# Editing a minibinder against a DUF4440 domain-containing protein

The target was a DUF4440 domain-containing protein from Burkholderiaceae.

Target sequence: MNEQLVRDHLLTRYDAWMKAIAEKDIDAIASIYANDAVYMPPGQPRHTGKEAILAVWRTYFTRPDFKALYTPVISISTGLDIAYDVGSYVISLTRDDAPVEIRGKYVVIWKKEQGDWFVAVDIDNTDHPL

Starting binder sequence: MTDQERLAQHAVDFYNALERAGPDSEAAKQTAEAFLAAIETDSEKIAHLRFVLYASDEENRPRVEEYIEELKRRL

Structure prediction before any mutation:
């Protein structure tokens, strides 16, 4: 396995993840996170474990006109078993019948477990106060 | 501005041009060119275009798909 093969695989994992978000497919979201993953969104306590993280995604999926643009930038360890993505996002949604745009940035850490890749850590914060 | 920040800004500029000026606008064409020029490999260009595709309103998706299909023919 070389770095480019890992990068190409992670890009397919991101494709599946972002497609799942667009389609509000909770089972596909579940396949992305490690069982012991941690999610740390702005303005909330940390969420530990896949079940807690899925509950957060279910809440996001109740919002009307939710759309998100993600711009990943992936770095891969020389051991090819950890990767990190220091990326940016723009969230679009409707609030009080008007469009709202929320910009932010994130770090996602991937770990390789038993031949596949899963999100271990997901942290984001907005560029402006909530 | 870092390389990551520049790529993110190019992606946002392309996305906004699609949403605000329309998929056939000169702004969408120019921002698409700048966005793709900021990405090194065709496989990464396709991936980042798909990230824009998933964020895009339905009426804008065909134009993004055209960029993706053009790149796929080169691979």

All structures and binding outcomes described here were computed rather than measured.

## Leucine 7 to lysine, tyrosine 15 to phenylalanine

These edits in the binder's first helix were predicted to impair binding. Leu7 had rested against target Thr71, whereas the charged Lys7 found no lasting partner. Phe15 kept the tyrosine's packing against target Leu69, but binder His48 lost contact with target Pro72. The lost packing may explain the decline, and the starting sequence remained the working design.

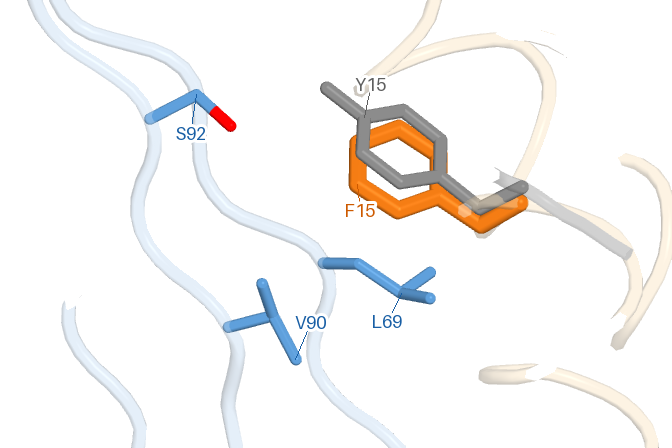
Tyrosine 15 to phenylalanine near target Leu69, Val90 and Ser92, with the old side chain gray, the new one orange and target residues blue. Throughout, dashed lines are the polar contacts of just the one model drawn; only those that persist from model to model count as bonds in the text.

## Arginine 50 to asparagine, tyrosine 54 to aspartate

The mutant underperformed badly in silico. In the binder's third helix, Arg50 had formed a salt bridge with target Asp15, and Tyr54 had hydrogen-bonded to the same residue. Asn50 hardly reached it. Asp54 still lay against target Met18 and Lys19 but brought a negative charge beside Asp15, probably replacing attraction with repulsion.

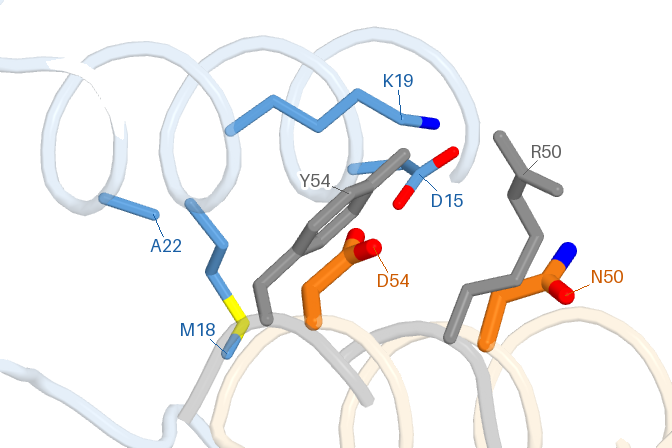
Tyrosine 54 to aspartate and arginine 50 to asparagine, with target Asp15, Met18 and Lys19.

## Glutamate 44 to lysine, arginine 50 to serine, tyrosine 54 to methionine

A much weaker binder was expected, and no reliable complex emerged. Binder Glu44 had only grazed target Arg7 and Leu11. The other edits seem likelier causes: serine is short and uncharged, and methionine has no hydroxyl, so neither could reproduce the earlier bonds to target Asp15.

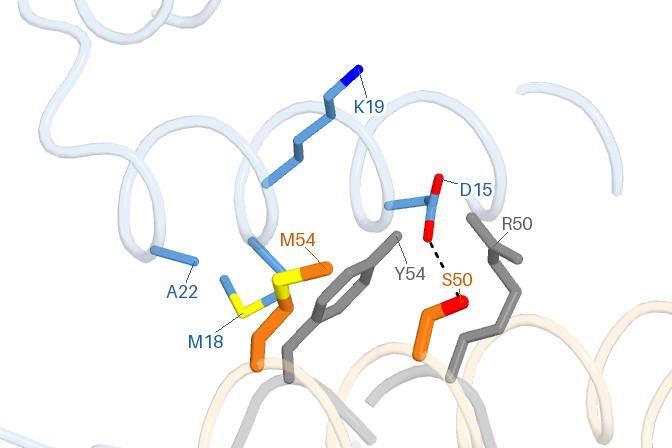
Tyrosine 54 to methionine and arginine 50 to serine, with target Asp15, Met18 and Lys19.

## Glutamate 33 to alanine, isoleucine 39 to proline, glutamate 65 to arginine

Together these edits were predicted to improve binding, and the mutant became the working design. They lay in the binder's second helix, a loop and the fourth helix, none in steady contact with the target before or after.

Elsewhere, binder Gln4 gained hydrogen bonds to target Arg7 and the Ile74 backbone, and binder Glu5 settled against target Val73. Binder His48 and Val52 lost their packing on target Pro72 and Leu69, respectively. The benefit was presumably indirect and could not be assigned to one edit.

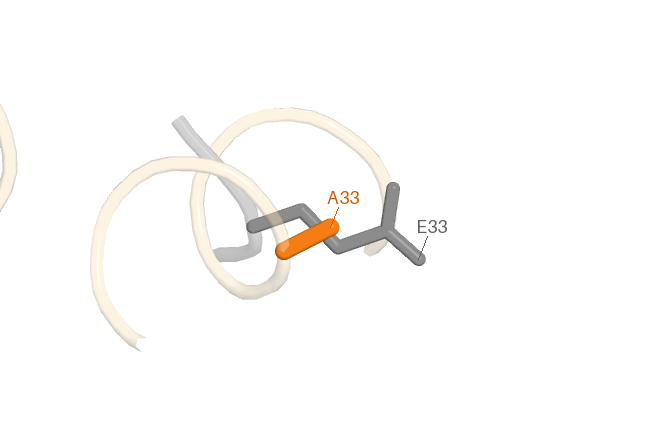
Glutamate 33 to alanine, with no target residue near enough to draw.

## Glutamine 4 to glutamate, alanine 55 to leucine

Predicted binding was severely impaired, leaving no dependable docked structure. Binder Gln4 had packed against target Val73 while hydrogen-bonding to target Arg7 and Ile74. Glutamate has a similar shape but lacks the amide's hydrogen-bond donor. Binder Ala55 had sat against target Leu69, where a leucine may have been too bulky.

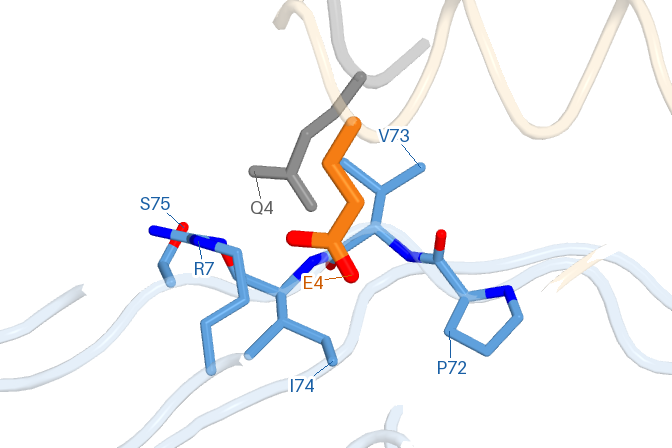
Glutamine 4 to glutamate, overlaid on the earlier pose near target Arg7, Val73 and Ile74.

## Glutamine 4 to asparagine, alanine 55 to leucine

This mutant fell far below the working design in silico and could not be placed with confidence. Asparagine preserved the amide at binder position 4 but shortened its reach toward target Arg7 and Ile74. Leu55 was shared with the previous mutant, which cast suspicion on crowding near target Leu69 without proving it.

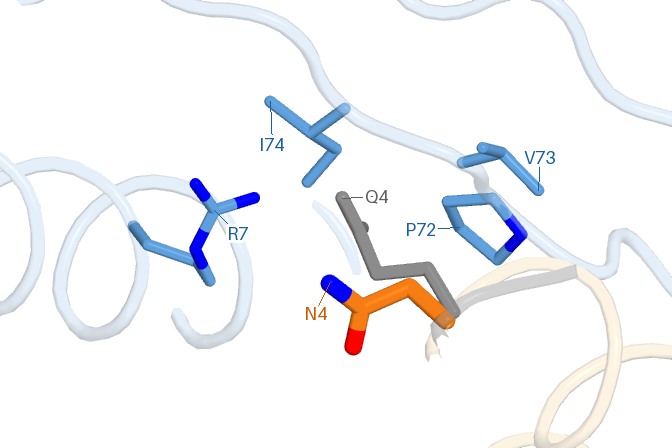
Glutamine 4 to asparagine, overlaid on the earlier pose near target Arg7, Val73 and Ile74.

## Glutamine 4 to phenylalanine, arginine 20 to tryptophan, valine 52 to tryptophan

The mutant was expected to be a far weaker binder, with no credible binding arrangement. Aromatic rings replaced the hydrogen-bonding Gln4 and also Arg20, which had formed a salt bridge with target Glu101 despite lying near target Arg103. Binder Val52 had only brushed target Leu69. Lost polar pairing and added bulk were both plausible causes.

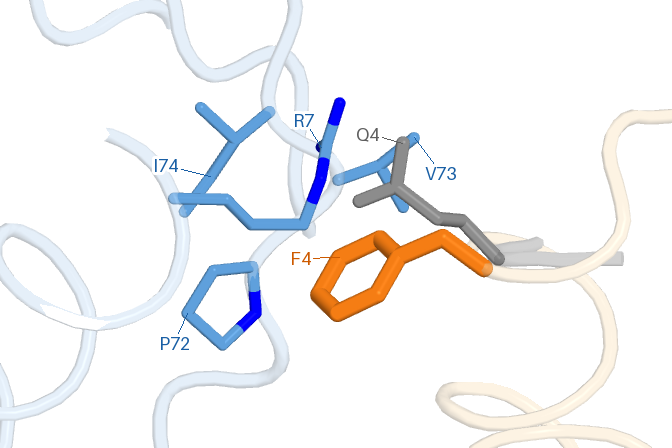
Glutamine 4 to phenylalanine, overlaid on the earlier pose near target Arg7, Val73 and Ile74.

## Glutamine 4 to isoleucine, glutamate 19 to glutamine, valine 52 to alanine

These edits were predicted to impair binding greatly. Binder Ile4 retained packing against target Val73, but its hydrocarbon side chain could not hydrogen-bond. Position 19 remained unengaged, and position 52 still only skimmed target Leu69. Binder Phe51 also lost target Leu11, and new contacts from binder Ser43 and His48 apparently did not compensate.

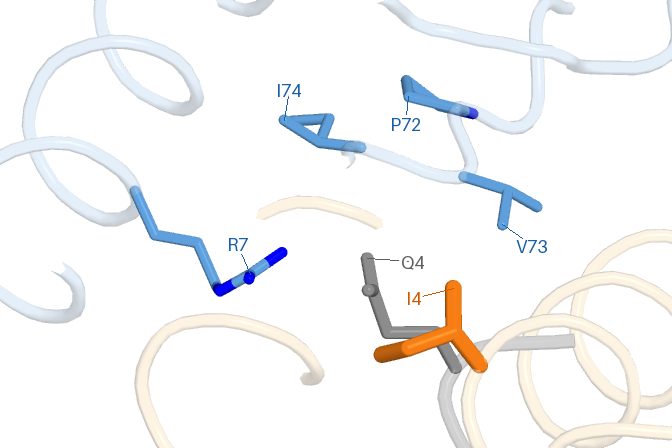
Glutamine 4 to isoleucine, with target Arg7, Val73 and Ile74.

## Asparagine 16 to serine, glutamate 19 to arginine, arginine 50 to glutamate

In silico, the mutant underperformed by a wide margin. Binder Ser16 preserved the hydrogen bond to target Arg103, and Arg19 made only glancing contacts around target Ser92 and Glu101. The clearest liability was the reversal at binder position 50, which turned a salt bridge with target Asp15 into a meeting of negative charges.

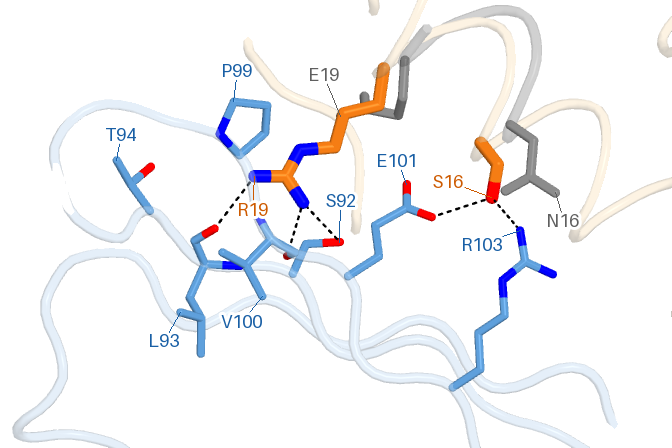
Glutamate 19 to arginine and asparagine 16 to serine, with target Ser92, Glu101 and Arg103.

## Alanine 8 to glutamine, glutamate 44 to serine, alanine 55 to phenylalanine

Much weaker binding was predicted. Binder Gln8 added hydrogen bonds to target Thr71 and Ser88, and Phe55 reached beyond target Leu69 to Met18, Ile21, Ala22, Lys67 and Ala68. Meanwhile, Ser44 largely withdrew from target Leu11, and binder Tyr54 lost target Ala22. The contacts did not readily explain so large a decline, although enlarging two interface alanines may have strained the fit.

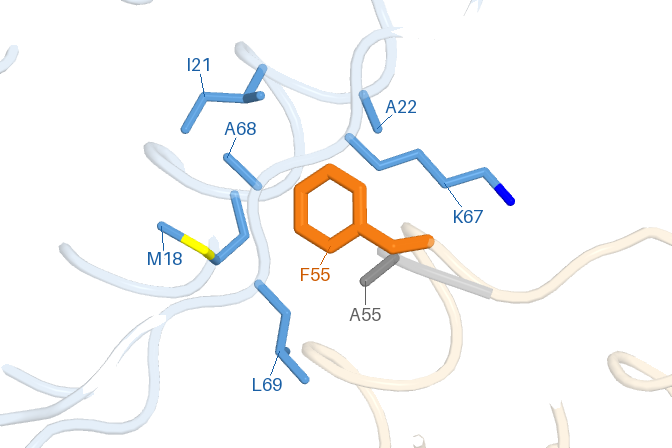
Alanine 55 to phenylalanine, with target Met18, Ile21, Ala22, Lys67, Ala68 and Leu69.

## Glutamine 4 to proline, asparagine 16 to histidine, aspartate 42 to asparagine

The mutant was expected to be a weaker binder. Pro4 still touched target Val73 but gave up the glutamine's hydrogen bonds. His16 bonded to target Glu101 in place of Arg103, while position 42 stayed clear of the interface. Binder Tyr15 also lost target Val90, so the cost may have been spread along the first helix.

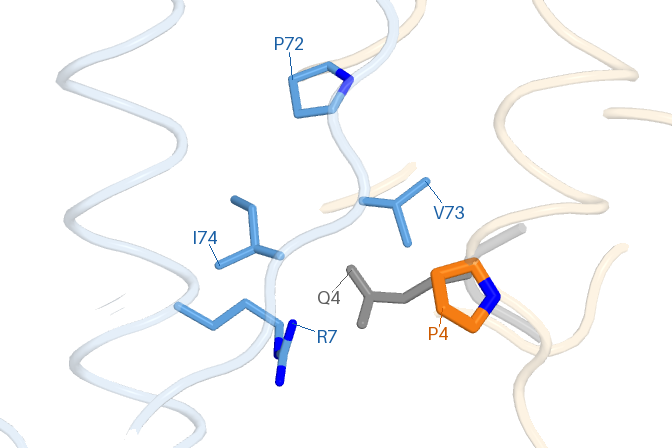
Glutamine 4 to proline, with target Arg7, Val73 and Ile74.

## Tyrosine 15 to phenylalanine, phenylalanine 51 to threonine, aspartate 57 to glutamate

This combination sharply impaired predicted binding. Binder Phe51 had spanned target Leu11, Tyr14, Asp15, Met18 and Pro72. The small Thr51 kept only Met18 and added a hydrogen bond to the target's Tyr70 backbone, probably a poor exchange for covering a largely nonpolar patch. Binder Phe15 retained target Leu69 but lost Val90, and Glu57 preserved the salt bridge with target Lys67.

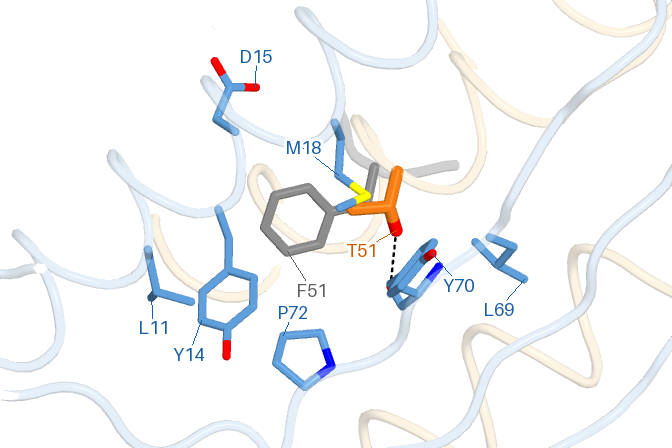
Phenylalanine 51 to threonine, with target Leu11, Tyr14, Met18, Tyr70 and Pro72.

## Glutamine 4 to threonine, glutamate 19 to glutamine, alanine 47 to isoleucine

The mutant underperformed heavily in silico. The shorter Thr4 scarcely reached target Arg7 and Val73, and Gln19 had no steady partner. Binder Ile47 packed against target Leu11 as alanine had, but binder Phe51 lost that contact, suggesting that the branched side chain displaced the ring.

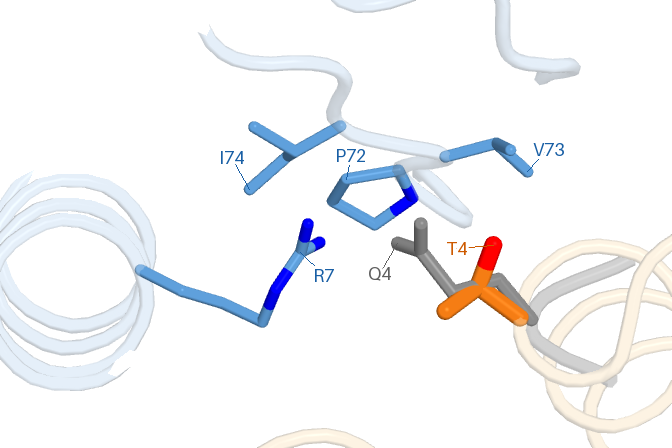
Glutamine 4 to threonine, with target Arg7, Val73 and Ile74.

## Glutamine 4 to arginine, valine 12 to arginine

This pair was predicted to improve binding and was carried forward into the working design. Binder Val12 had made only marginal contacts, whereas the longer Arg12 hydrogen-bonded to target Thr71 and packed against Thr71 and Ser88. Binder His48 regained target Pro72, though Tyr54 lost target Ala22.

Binder Arg4 gave up the glutamine's hydrogen bonds and lay against target Arg7 despite their like charges. Those bonds were therefore dispensable here and need not explain the earlier declines. Arg12 seemed the likelier source of the gain, but neither edit was tested alone.

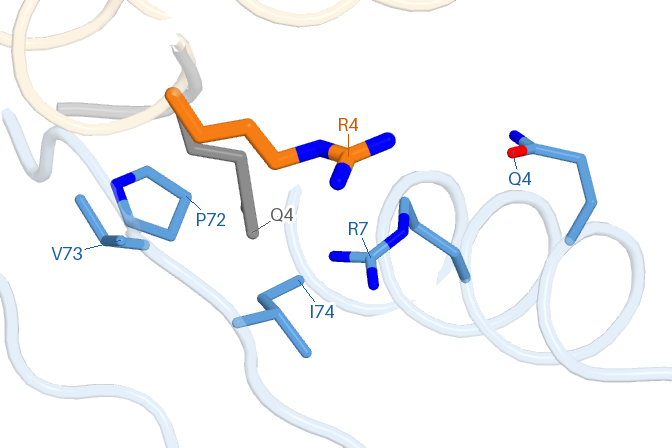
Glutamine 4 to arginine, with target Arg7, Val73 and Ile74.

## Arginine 12 to phenylalanine, tyrosine 54 to histidine

Predicted binding was essentially unchanged, and the working design was retained. Binder Phe12 traded the hydrogen bond to target Thr71 for broader packing across Leu69, Thr71, Tyr89 and Val90. Binder His54, also a ring able to donate a hydrogen bond, kept the bond to target Asp15 and the packing against Met18 and Lys19. Both positions appeared to accept alternatives, although opposing effects could have cancelled.

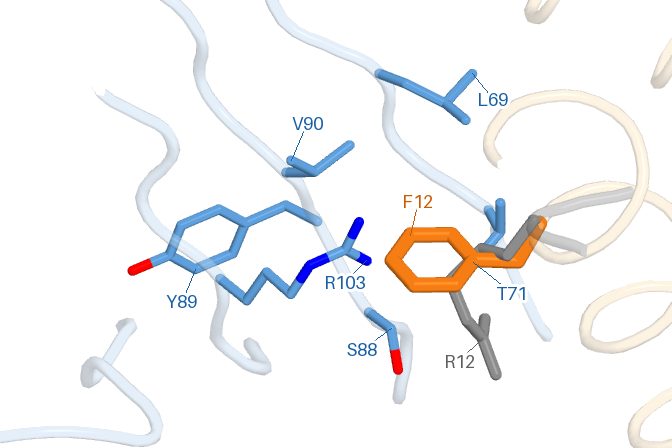
Arginine 12 to phenylalanine, with target Leu69, Thr71, Ser88, Tyr89 and Val90.

## Glutamate 19 to isoleucine, phenylalanine 51 to glutamate, tyrosine 54 to glutamate

A far weaker binder was expected, and its position on the target was uncertain. Binder Glu19 had by now formed a salt bridge with target Lys67, which isoleucine could not maintain. The glutamates replaced both rings around target Met18, probably sacrificing nonpolar packing while repelling target Asp15.

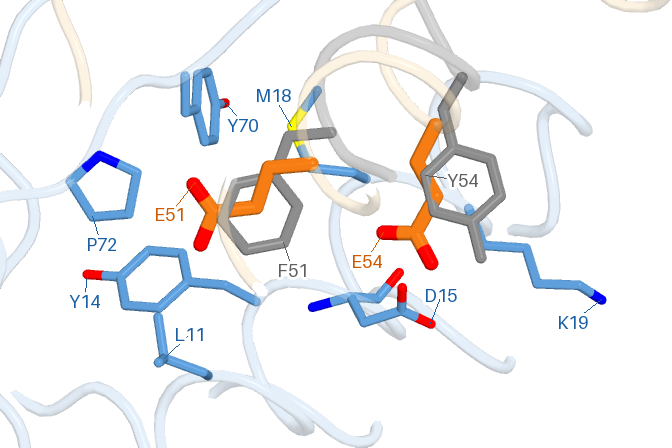
Phenylalanine 51 to glutamate and tyrosine 54 to glutamate, overlaid on the earlier pose near target Tyr14, Asp15 and Met18.

## Alanine 8 to aspartate, valine 52 to alanine, tyrosine 54 to leucine

The edits were predicted to impair binding severely, and no trustworthy complex resulted. Binder Asp8 introduced a charge where alanine had packed against target Thr71. Leu54 could not supply tyrosine's hydrogen bond to target Asp15, while Ala52 trimmed a side chain only lightly touching target Leu69. Any of these might have contributed.

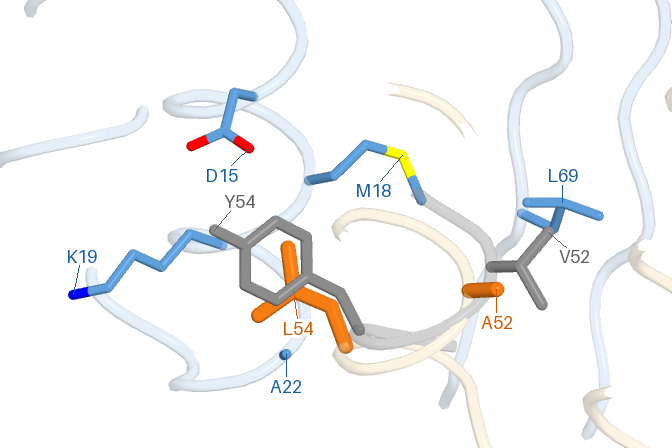
Tyrosine 54 to leucine and valine 52 to alanine, overlaid on the earlier pose near target Asp15, Met18 and Leu69.

## Arginine 4 to phenylalanine, arginine 20 to asparagine, arginine 50 to tyrosine

This mutant greatly underperformed the working design in silico, with no convincing docked arrangement. Phe4 removed the like-charge pairing with target Arg7, but the other edits removed the binder's salt bridges to target Glu101 and Asp15. Their loss probably outweighed any relief.

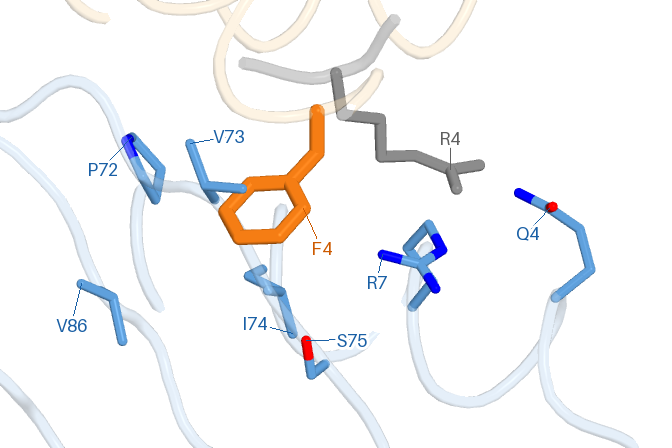
Arginine 4 to phenylalanine, overlaid on the earlier pose near target Arg7, Val73 and Ile74.

## What the predictions favor

The best design carried Arg4, Arg12, Ala33, Pro39 and Arg65. Its interface was modelled with confidence, and it was expected to be a much stronger binder than the starting sequence.

Final binder sequence: MTDRERLAQHARDFYNALERAGPDSEAAKQTAAAFLAAPETDSEKIAHLRFVLYASDEENRPRVREYIEELKRRL

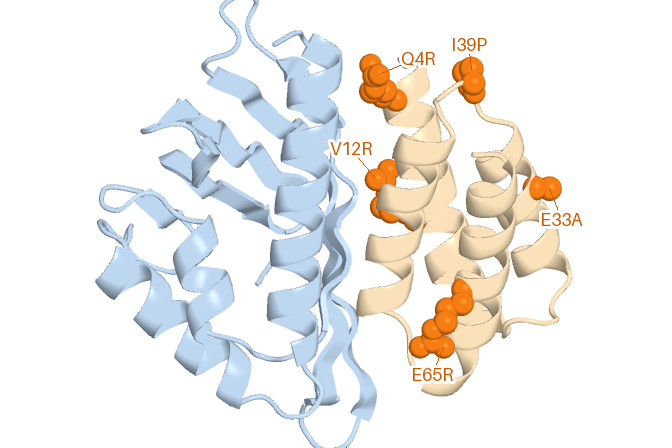
The final complex, with the target pale blue, the binder pale orange and side chains that differ from the start as orange spheres.

Because edits always came in groups, preferences at single positions remained inferences. In the binder's third helix, the predictions favored phenylalanine at 51 over the target's Leu11, Tyr14, Met18 and Pro72. They also favored arginine at 50 and a hydrogen-bonding ring, tyrosine or histidine, at 54, both facing target Asp15.

In the first helix, the preferred residues were a large side chain at 12, arginine or phenylalanine, against target Thr71, and tyrosine at 15 against target Leu69 and Val90. Position 4 fared best as glutamine or, alongside Arg12, as arginine. Salt bridges completed the modelled interface, from binder Arg20 to target Glu101 and from binder Glu19 and Asp57 to target Lys67.

The predictions argued against placing negative charge near target Asp15, removing the rings at binder positions 51 and 54, and enlarging the binder's alanines at 8, 47 and 55, even when a larger side chain made more contacts.